# A Minibinder for a DUF971 Domain-Containing Protein from Myxococcota

Target, DUF971 domain-containing protein: MSETIQPVEIHAPQGAQRLEIVWEDGVRAGYSHRVLRGFCPCAKCQGHQGPIQWLEYIEAYPPEKLLIDEIFEVGSYAIGFKFSDGHSTGIYRYGLLRALTGLEGRSFEQLRTVSFER

Starting design, a minibinder: MSRYRIRVFFRKDGGITMYAREITAEELTEEEIKEFIEEAARKFGIDPEDIFSVKVNRIPPSS

Here is the predicted structure of the unmutated complex.
């Protein structure tokens, strides 16, 4: 199995709704805060087993609940976010973040059809 | 020679940015870390004092 790809830049501007990641292989990608929150991998959101799935209740969140107030590292393999809805329990392995590439701009109907390994 | 990953986080105007680089060196020195911080400051137009976290990890050699 390949080593998990690493980010070389992460950009989270104040008040924005979009995170940008530059990956070590040169891919540059944007991630809406809603997509990040809607695929939160924590046990409270997803349970303890099964794939990471779209959290439909996030579709109704106003933008004010989706701000990223903090970013924190978890070891050398993941980051967490503190969202403005008070949720901060998701630990996003870099493999998960990379797998979310390309979901920016997808409809909610499309997001309901995809899932990711834990 | 060892591989190291240096990762710096800084906050400017309430936003957050991370910048990281791999470095191959016999040992990663304080001067090399300082040079990386200055590189990040130039690249993103920030004051080095806006950096709030610097982390270094040694990357194990491949088996």
């Amino acid at each position: 199995m390949s080593e998990t790809i690493q980010p070389v830049e992460i950009h989270a501007p104040q008040g924005a709704q979009r995170l940008e990641i530059v990956w070590e292989d040169g891919v540059r990608a944007g991630y809406s805060h809603r997509v990040l929150r809607g695929f939160c991998p924590c046990a409270k959101c997803q349970g303890h087993q099964g794939p990471i799935q779209w959290l439909e209740y996030i579709e109704a969140y106003p933008p004010e609940k989706l701000l990223i107030d903090e970013i924190f590292e978890v070891g050398s393999y993941a980051i967490g976010f503190k969202f403005s809805d008070g949720h901060s329990t998701g630990i996003y392995r870099y493999g998960l973040l990379r797998a979310l590439t390309g979901l920016e701009g997808r409809s909610f109907e499309q997001l309901r059809t995809v899932s990711f390994e834990r | 020679m060892s591989r190291y990953r240096i990762r710096v986080f800084f906050r400017k105007d309430g936003g957050i940015t991370m910048y990281a680089r791999e470095i191959t060196a016999e040992e990663l020195t304080e001067e090399e870390i300082k040079e990386f911080i200055e590189e990040a400051a130039r690249k993103f137009g920030i004051d080095p004092e806006d950096i709030f976290s610097v982390k270094v990890n040694r990357i194990p050699p491949s088996s």

Everything said here about structure or binding comes out of a computer model; none of it has been measured.

## 1. Gly14→Tyr with Gly15→Gln

Q: Do Gly14→Tyr and Gly15→Gln, at the turn leading into the binder's second strand, make the binder–target association less stable?

A: Yes, the association is predicted to become much less stable, so the starting design stays the incumbent. Both glycines only graze the target, near Ala12, Pro13 and Gln14. Tyr14 still does little more than graze Ala12 and Gln14, while Gln15 now packs against Pro13, and binder Arg7 gains packing on target Ser76. The contacts therefore don't explain the drop. One possible reason is that glycine, the smallest and most flexible residue, suits this turn better than larger side chains. The variant can't say which mutation does the harm.

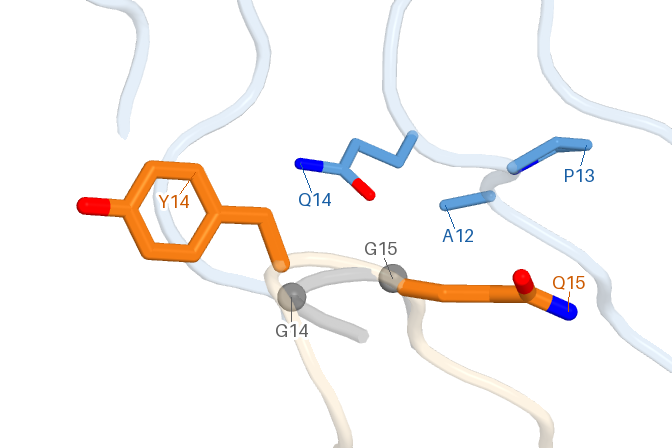
Close-up of Gly14→Tyr and Gly15→Gln with target residues Ala12, Pro13 and Gln14; the old side chains are gray, the new ones orange and the target's residues blue. Only one of the repeated predictions is pictured each time, with dashes for its possible hydrogen bonds; the description keeps to bonds found in a majority of the models.

## 2. Glu22→Leu with Lys55→Met

Q: Are Glu22→Leu, on the second strand, and Lys55→Met, on the third, likely to make the binder stickier toward the target?

A: No, the predicted stickiness is likely unchanged, and the incumbent stays. Glu22 sits near target Glu24, an unfavorable pairing of like charges; Leu22 removes that and makes no steady contact of its own. Lys55 packs on target Glu73 and forms a salt bridge with it. Met55 keeps the packing but, being uncharged, loses the salt bridge. That salt bridge may matter less than it seems, though the change at position 22 could be hiding a cost.

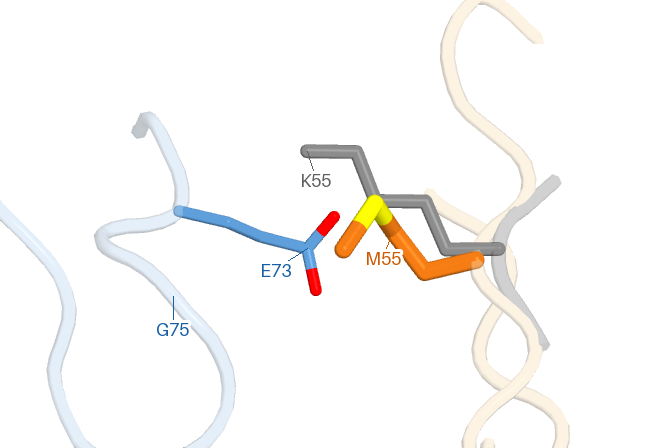
Close-up of Lys55→Met with target residues Glu73 and Gly75.

## 3. Met18→Ile

Q: Is the Met18→Ile variant, altered in the middle of the second strand, predicted to bind the target more strongly?

A: No, it appears to bind far more weakly, and the incumbent is kept. Met18 packs on target Pro7, Glu9 and Ile10, and its backbone hydrogen-bonds with the backbone of Ile10. Ile18 keeps the backbone bond and the packing on Ile10 but loses Pro7 and Glu9. Its neighbor Ile16 also stops packing on target Glu70 and Ile71, while binder Thr17 gains a hydrogen bond to His11. A likely reason is that isoleucine, stiffer and branched close to the backbone, fits this spot poorly and upsets its neighbor too.

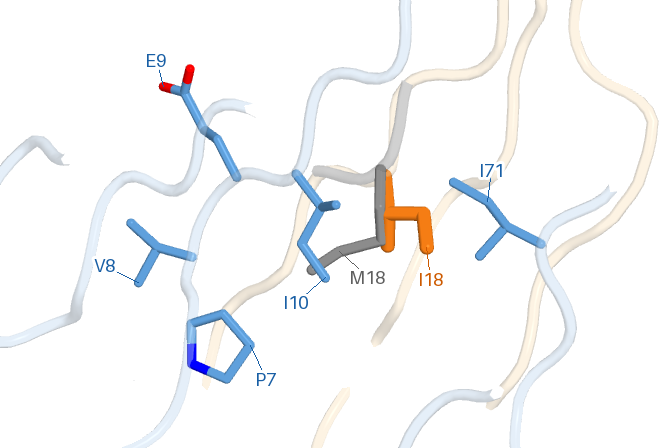
Close-up of Met18→Ile with target residues Pro7, Val8, Glu9, Ile10 and Ile71.

## 4. Arg11→Met with Lys43→Ile

Q: What do Arg11→Met, on the first strand, and Lys43→Ile, on the first helix, do to binding?

A: They are predicted to weaken it greatly, so the incumbent stands. Arg11 lies lightly against target Asp69, and Lys43 against target Glu9. Neither replacement makes a steady contact. Nearby, binder Phe44 loses its packing on Glu9 and His11, although Arg5 gains a salt bridge with target Glu24 and Met18 gains packing on Val8. The variant swaps two positive charges near acidic target residues for greasy side chains, which may be part of the cost. How the loss divides between the two mutations is unknown.

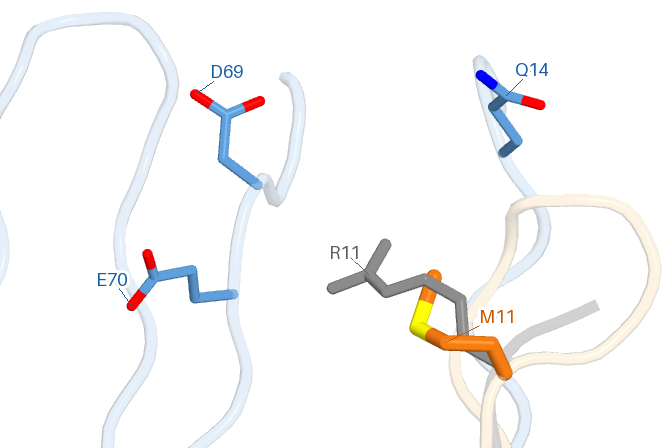
Close-up of Arg11→Met with target residues Gln14, Asp69 and Glu70.

## 5. Phe9→Ala with Gly15→Trp

Q: Do Phe9→Ala, on the first strand, and Gly15→Trp, at the start of the second, make the association less stable?

A: Yes, it is expected to become much less stable, and the incumbent remains. Phe9 packs on target Ile71 and Glu73, while Gly15 only brushes Ala12, Pro13 and Gln14. The model can't place either new side chain reliably, so their contacts can't be read. Alanine is far smaller than phenylalanine, and the lost aromatic bulk plausibly hurts, but the tryptophan arrives with it and the two effects can't be separated.

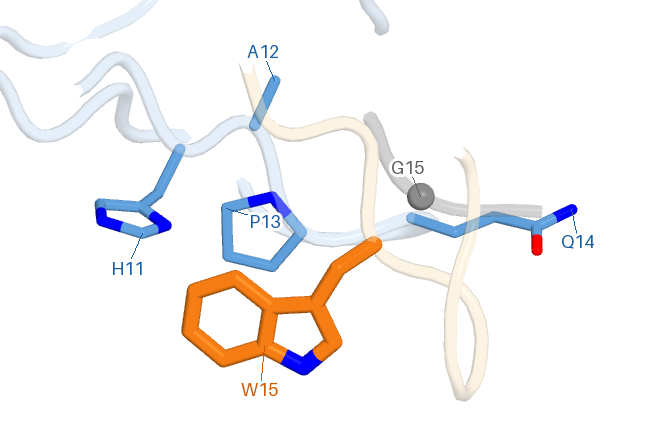
Close-up of Gly15→Trp with target residues His11, Ala12, Pro13 and Gln14.

## 6. Phe44→Leu

Q: Is Phe44→Leu, on the first helix, likely to make the binder stickier toward the target?

A: No, it is likely to be less sticky, by a clear margin, and the incumbent holds. Phe44 packs on target Glu9 and His11; Leu44 only skims His11. Elsewhere Arg5 gains a salt bridge with target Glu24 and Met18 gains packing on Val8, but Lys55 loses its salt bridge with Glu73. The simplest inference is that leucine, smaller and not aromatic, covers this patch less well.

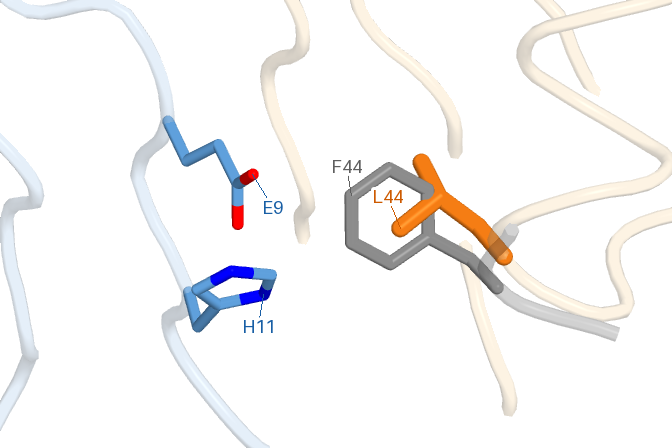
Close-up of Phe44→Leu with target residues Glu9 and His11.

## 7. Arg11→Tyr

Q: Is the Arg11→Tyr variant, changed on the first strand, predicted to bind the target more strongly?

A: No, it appears to bind more weakly, and the incumbent stays in place. Arg11 has only a light contact with target Asp69, and Tyr11 has no steady contact at all. Losing a positive charge beside an acidic residue is a plausible cause. This variant carries no second mutation, so the predicted loss belongs to position 11.

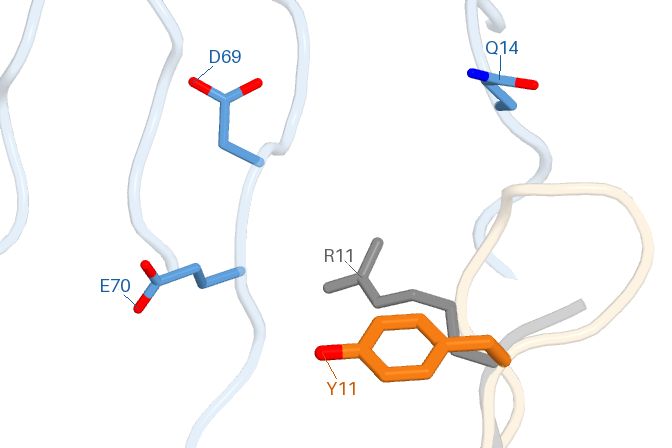
Close-up of Arg11→Tyr with target residues Gln14, Asp69 and Glu70.

## 8. Thr29→Ser

Q: What does Thr29→Ser, in a binder loop, do to binding?

A: Nothing notable; predicted binding holds steady and the incumbent is unchanged. Neither Thr29 nor Ser29 has a steady contact with the target. Serine is also close to threonine in character, polar and only slightly smaller, so a small effect is unsurprising.

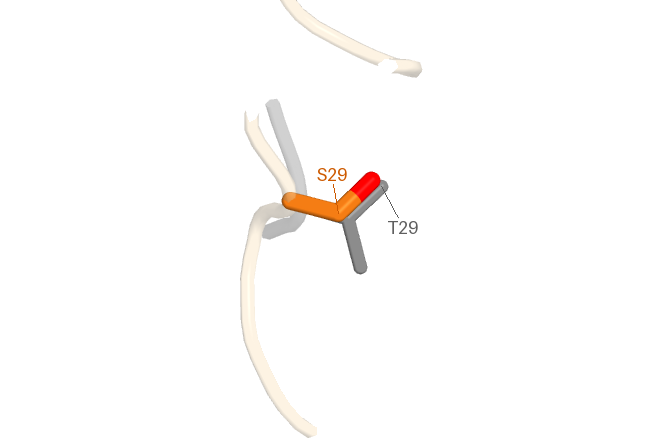
Close-up of Thr29→Ser, with no target residue close enough to be drawn.

## 9. Lys55→Ser

Q: Does Lys55→Ser, on the third strand, make the association less stable?

A: No, the association is predicted to become more stable, by a clear margin, and this variant becomes the incumbent. Lys55 packs on target Glu73 and forms a salt bridge with it; Ser55 replaces both with a hydrogen bond to the same residue. Met18 also gains packing on target Val8. The contacts alone don't show why this should be better. Perhaps the lysine's charge is redundant, since binder Arg7 also pairs with Glu73.

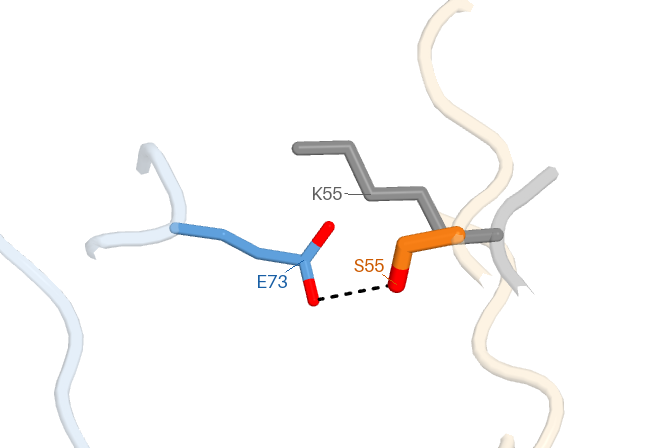
Close-up of Lys55→Ser with target residue Glu73.

## 10. Ser63→Gln

Q: Is Ser63→Gln, at the binder's C-terminal end, likely to make it stickier toward the target?

A: No, its stickiness is likely unchanged, and the incumbent with Ser55 is retained. Ser63 barely reaches target Met1, and Gln63 makes no steady contact. With so little contact to lose, a neutral prediction is reasonable.

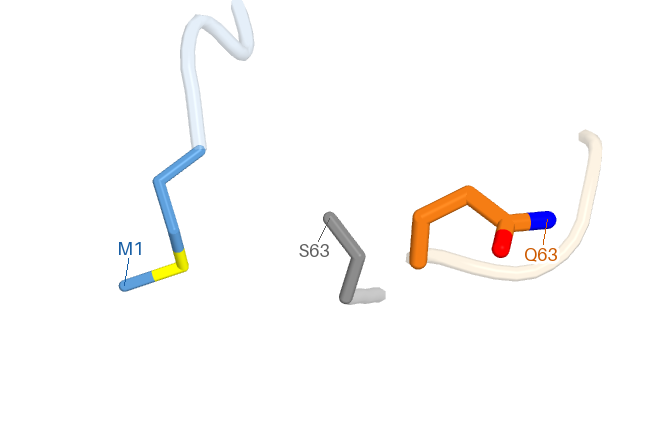
Close-up of Ser63→Gln with target residue Met1.

## 11. Met18→Phe with Phe44→Leu

Q: Is the variant with Met18→Phe, on the second strand, and Phe44→Leu, on the first helix, predicted to bind the target more strongly?

A: No, it appears to bind far more weakly, so the incumbent stays. Phe18 keeps every contact of Met18: packing on target Pro7, Val8, Glu9 and Ile10, plus the backbone bond with Ile10. At position 44, packing on His11 shrinks to light touches on Glu9 and His11, and Arg7 loses a hydrogen bond to target Gln6. Phe44→Leu is also predicted to hurt alone, so it probably contributes here. What Met18→Phe does by itself remains open.

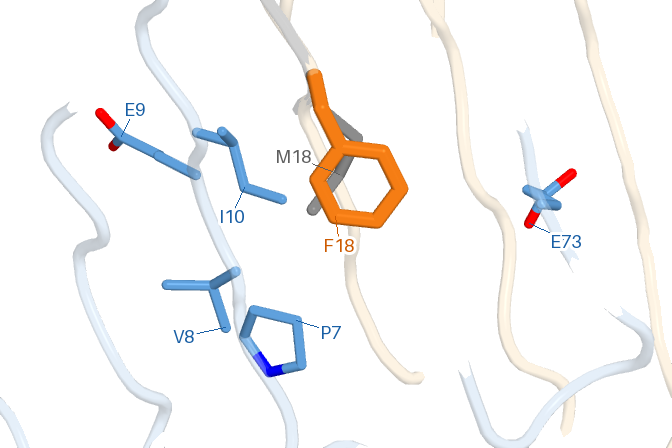
Close-up of Met18→Phe with target residues Pro7, Val8, Glu9, Ile10 and Glu73.

## 12. Phe9→Ser with Ala20→Glu

Q: What do Phe9→Ser, on the first strand, and Ala20→Glu, on the second, do to binding?

A: They are predicted to weaken it greatly, and the incumbent is kept. Phe9 packs on target Ile71 and Glu73, whereas Ser9 only grazes Glu73. Glu20 keeps the backbone bond with target Val8 and the packing there, and adds Pro7. Arg5 gains hydrogen bonds to Gln6 and to the backbone of Ser76, and Arg7 packs on Glu73 but loses its bond to Gln6. Met18 no longer packs on Pro7 or Val8. Serine's small, polar side chain is a poor match for greasy Ile71, a likely factor, but Glu20's share is unknown.

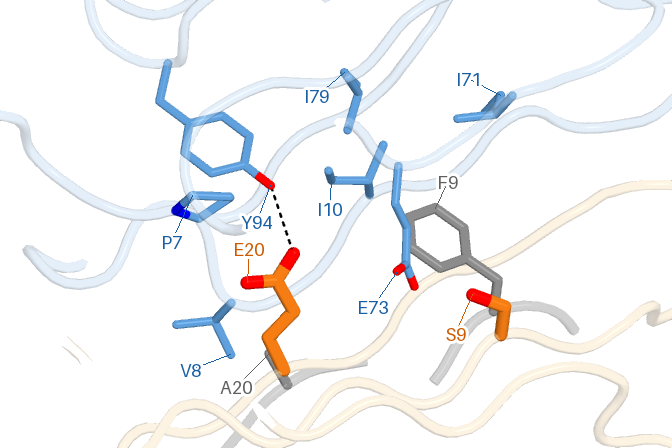
Close-up of Phe9→Ser and Ala20→Glu with target residues Pro7, Val8, Ile10, Ile71, Glu73, Ile79 and Tyr94.

## 13. Asn57→His

Q: Does Asn57→His, on the third strand, make the association less stable?

A: No, stability is predicted to be about the same, and the incumbent remains. Asn57 and His57 both pack on target Ser76, and binder Arg7 gains packing on target Tyr94. The preserved contact fits the neutral result.

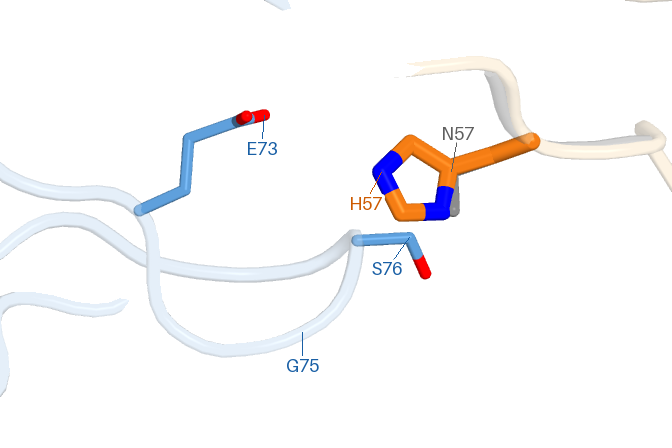
Close-up of Asn57→His with target residues Glu73, Gly75 and Ser76.

## 14. Arg7→Glu

Q: Is Arg7→Glu, on the first strand, likely to make the binder stickier toward the target?

A: No, it is likely to be less sticky, by a clear margin, and the incumbent stands. Arg7 hydrogen-bonds to target Gln6 and forms a salt bridge with Glu73. Glu7 instead places a like charge near Glu73, though it gains a hydrogen bond to Tyr94. Arg5 picks up hydrogen bonds to Gln6 and to the backbone of Pro7, and Lys43 a salt bridge with Glu9. Those gains apparently don't make up for turning attraction into repulsion at Glu73.

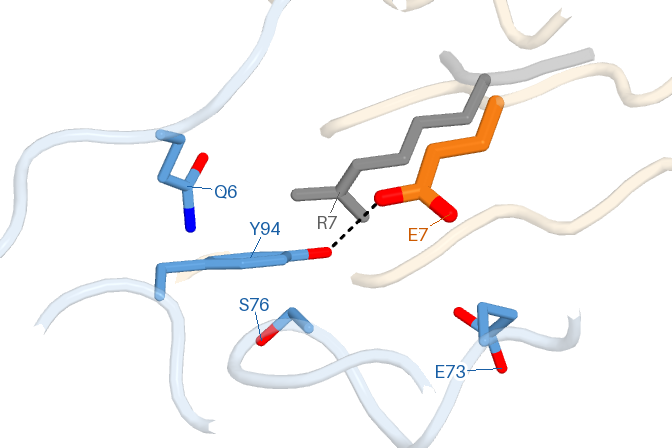
Close-up of Arg7→Glu with target residues Gln6, Glu73, Ser76 and Tyr94.

## 15. Phe9→Trp with Asn57→His

Q: Is the variant with Phe9→Trp, on the first strand, and Asn57→His, on the third, predicted to bind the target more strongly?

A: Yes, it appears to bind more strongly, by a clear margin, and it becomes the incumbent. Phe9 packs on target Ile71 and Glu73; Trp9 keeps both, reaches Ile79 and adds a hydrogen bond to Glu73. His57 packs on Ser76 as Asn57 does, while Met18 loses its packing on Val8. Because Asn57→His alone is predicted to be neutral, the gain points toward the larger aromatic at position 9, though a joint effect isn't excluded.

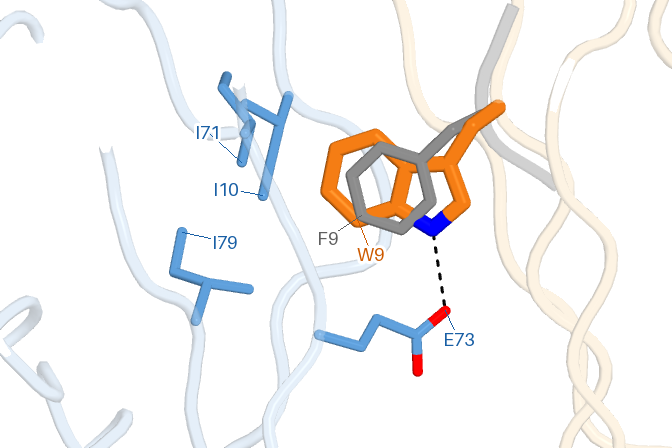
Close-up of Phe9→Trp with target residues Ile10, Ile71, Glu73 and Ile79.

## 16. Arg3→Met with Met18→Ser

Q: What do Arg3→Met, on the first strand, and Met18→Ser, on the second, do to binding?

A: Nothing notable; predicted binding holds steady, and the incumbent with Trp9, Ser55 and His57 stays. Position 3 has no steady target contact before or after. Ser18 keeps the backbone bond with target Ile10 but loses the packing on Pro7, Glu9 and Ile10. Arg5 loses a salt bridge with Glu3. Arg7 trades its hydrogen bonds to Gln6 and the Ser76 backbone for one to the Pro7 backbone, with packing on Pro7 and Glu73. Those new Arg7 contacts may offset the losses, but the contacts don't settle it.

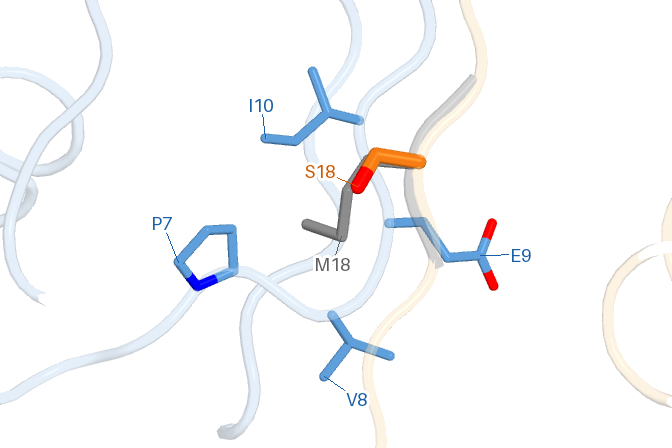
Close-up of Met18→Ser with target residues Pro7, Val8, Glu9 and Ile10.

## 17. Arg7→Glu, on the incumbent with Trp9

Q: Does Arg7→Glu, on the first strand and now beside Trp9, make the association less stable?

A: Yes, it is predicted to become clearly less stable, and the incumbent is unchanged. Arg7 gives up its salt bridge with target Glu73 and its hydrogen bonds to Gln6 and to the backbone of Ser76, and Glu7 again sits near Glu73 with the same charge. Arg5 gains hydrogen bonds to Gln6 and the Pro7 backbone but loses its salt bridge with Glu3. Met18 gains packing on Val8, and Tyr19 loses its packing on Glu9. Charge reversal remains the likeliest reason, as it is in the earlier background.

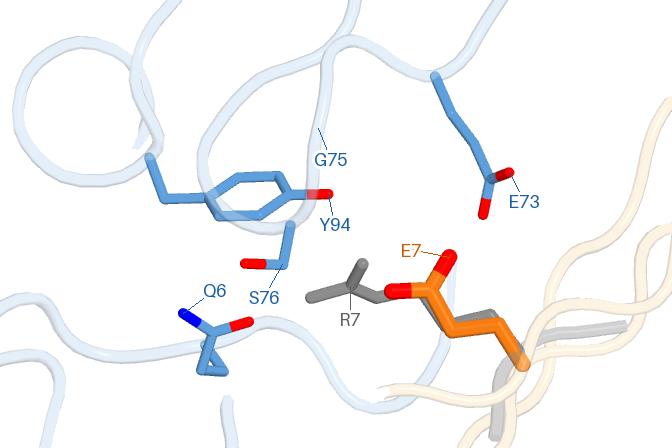
Close-up of Arg7→Glu with target residues Gln6, Glu73, Gly75, Ser76 and Tyr94.

## The overall best design

The best design is the variant carrying Phe9→Trp, Lys55→Ser and Asn57→His. It is predicted to bind far better than the starting design.

Final design: MSRYRIRVWFRKDGGITMYAREITAEELTEEEIKEFIEEAARKFGIDPEDIFSVSVHRIPPSS

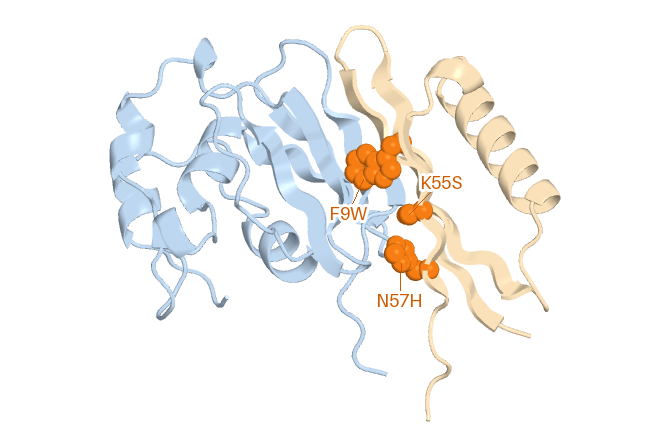
The whole final complex, with the target pale blue, the binder pale orange and the side chains that differ from the start shown as orange spheres.

## What this target wants from a binder

The predictions favor a binder strand whose backbone pairs with the target's edge: positions 16, 18 and 20 bond with the backbones of target Ala12, Ile10 and Val8. Beside it, position 9 wants a large aromatic, with tryptophan favored over phenylalanine. The alanine and serine variants both fare much worse, though each carries a second mutation.

Position 7 wants a positive charge facing target Glu73, and glutamate is predicted to hurt there in both backgrounds tried. Position 11 also favors arginine, near Asp69. Position 44 favors phenylalanine over leucine against Glu9 and His11. At position 55, small, polar serine is preferred to lysine, so not every acidic neighbor needs a salt bridge.

Position 18 is subtler. Isoleucine is predicted to be costly, yet serine is tolerated alongside Arg3→Met, and phenylalanine is never tested alone. Position 57 accepts asparagine or histidine, and positions 29 and 63 appear indifferent to the changes tried.

The predictions advise against negative charge near Glu73, small side chains at position 9, and bulk at the glycines of positions 14 and 15. That last caution is tentative, because those glycines are only ever changed in company.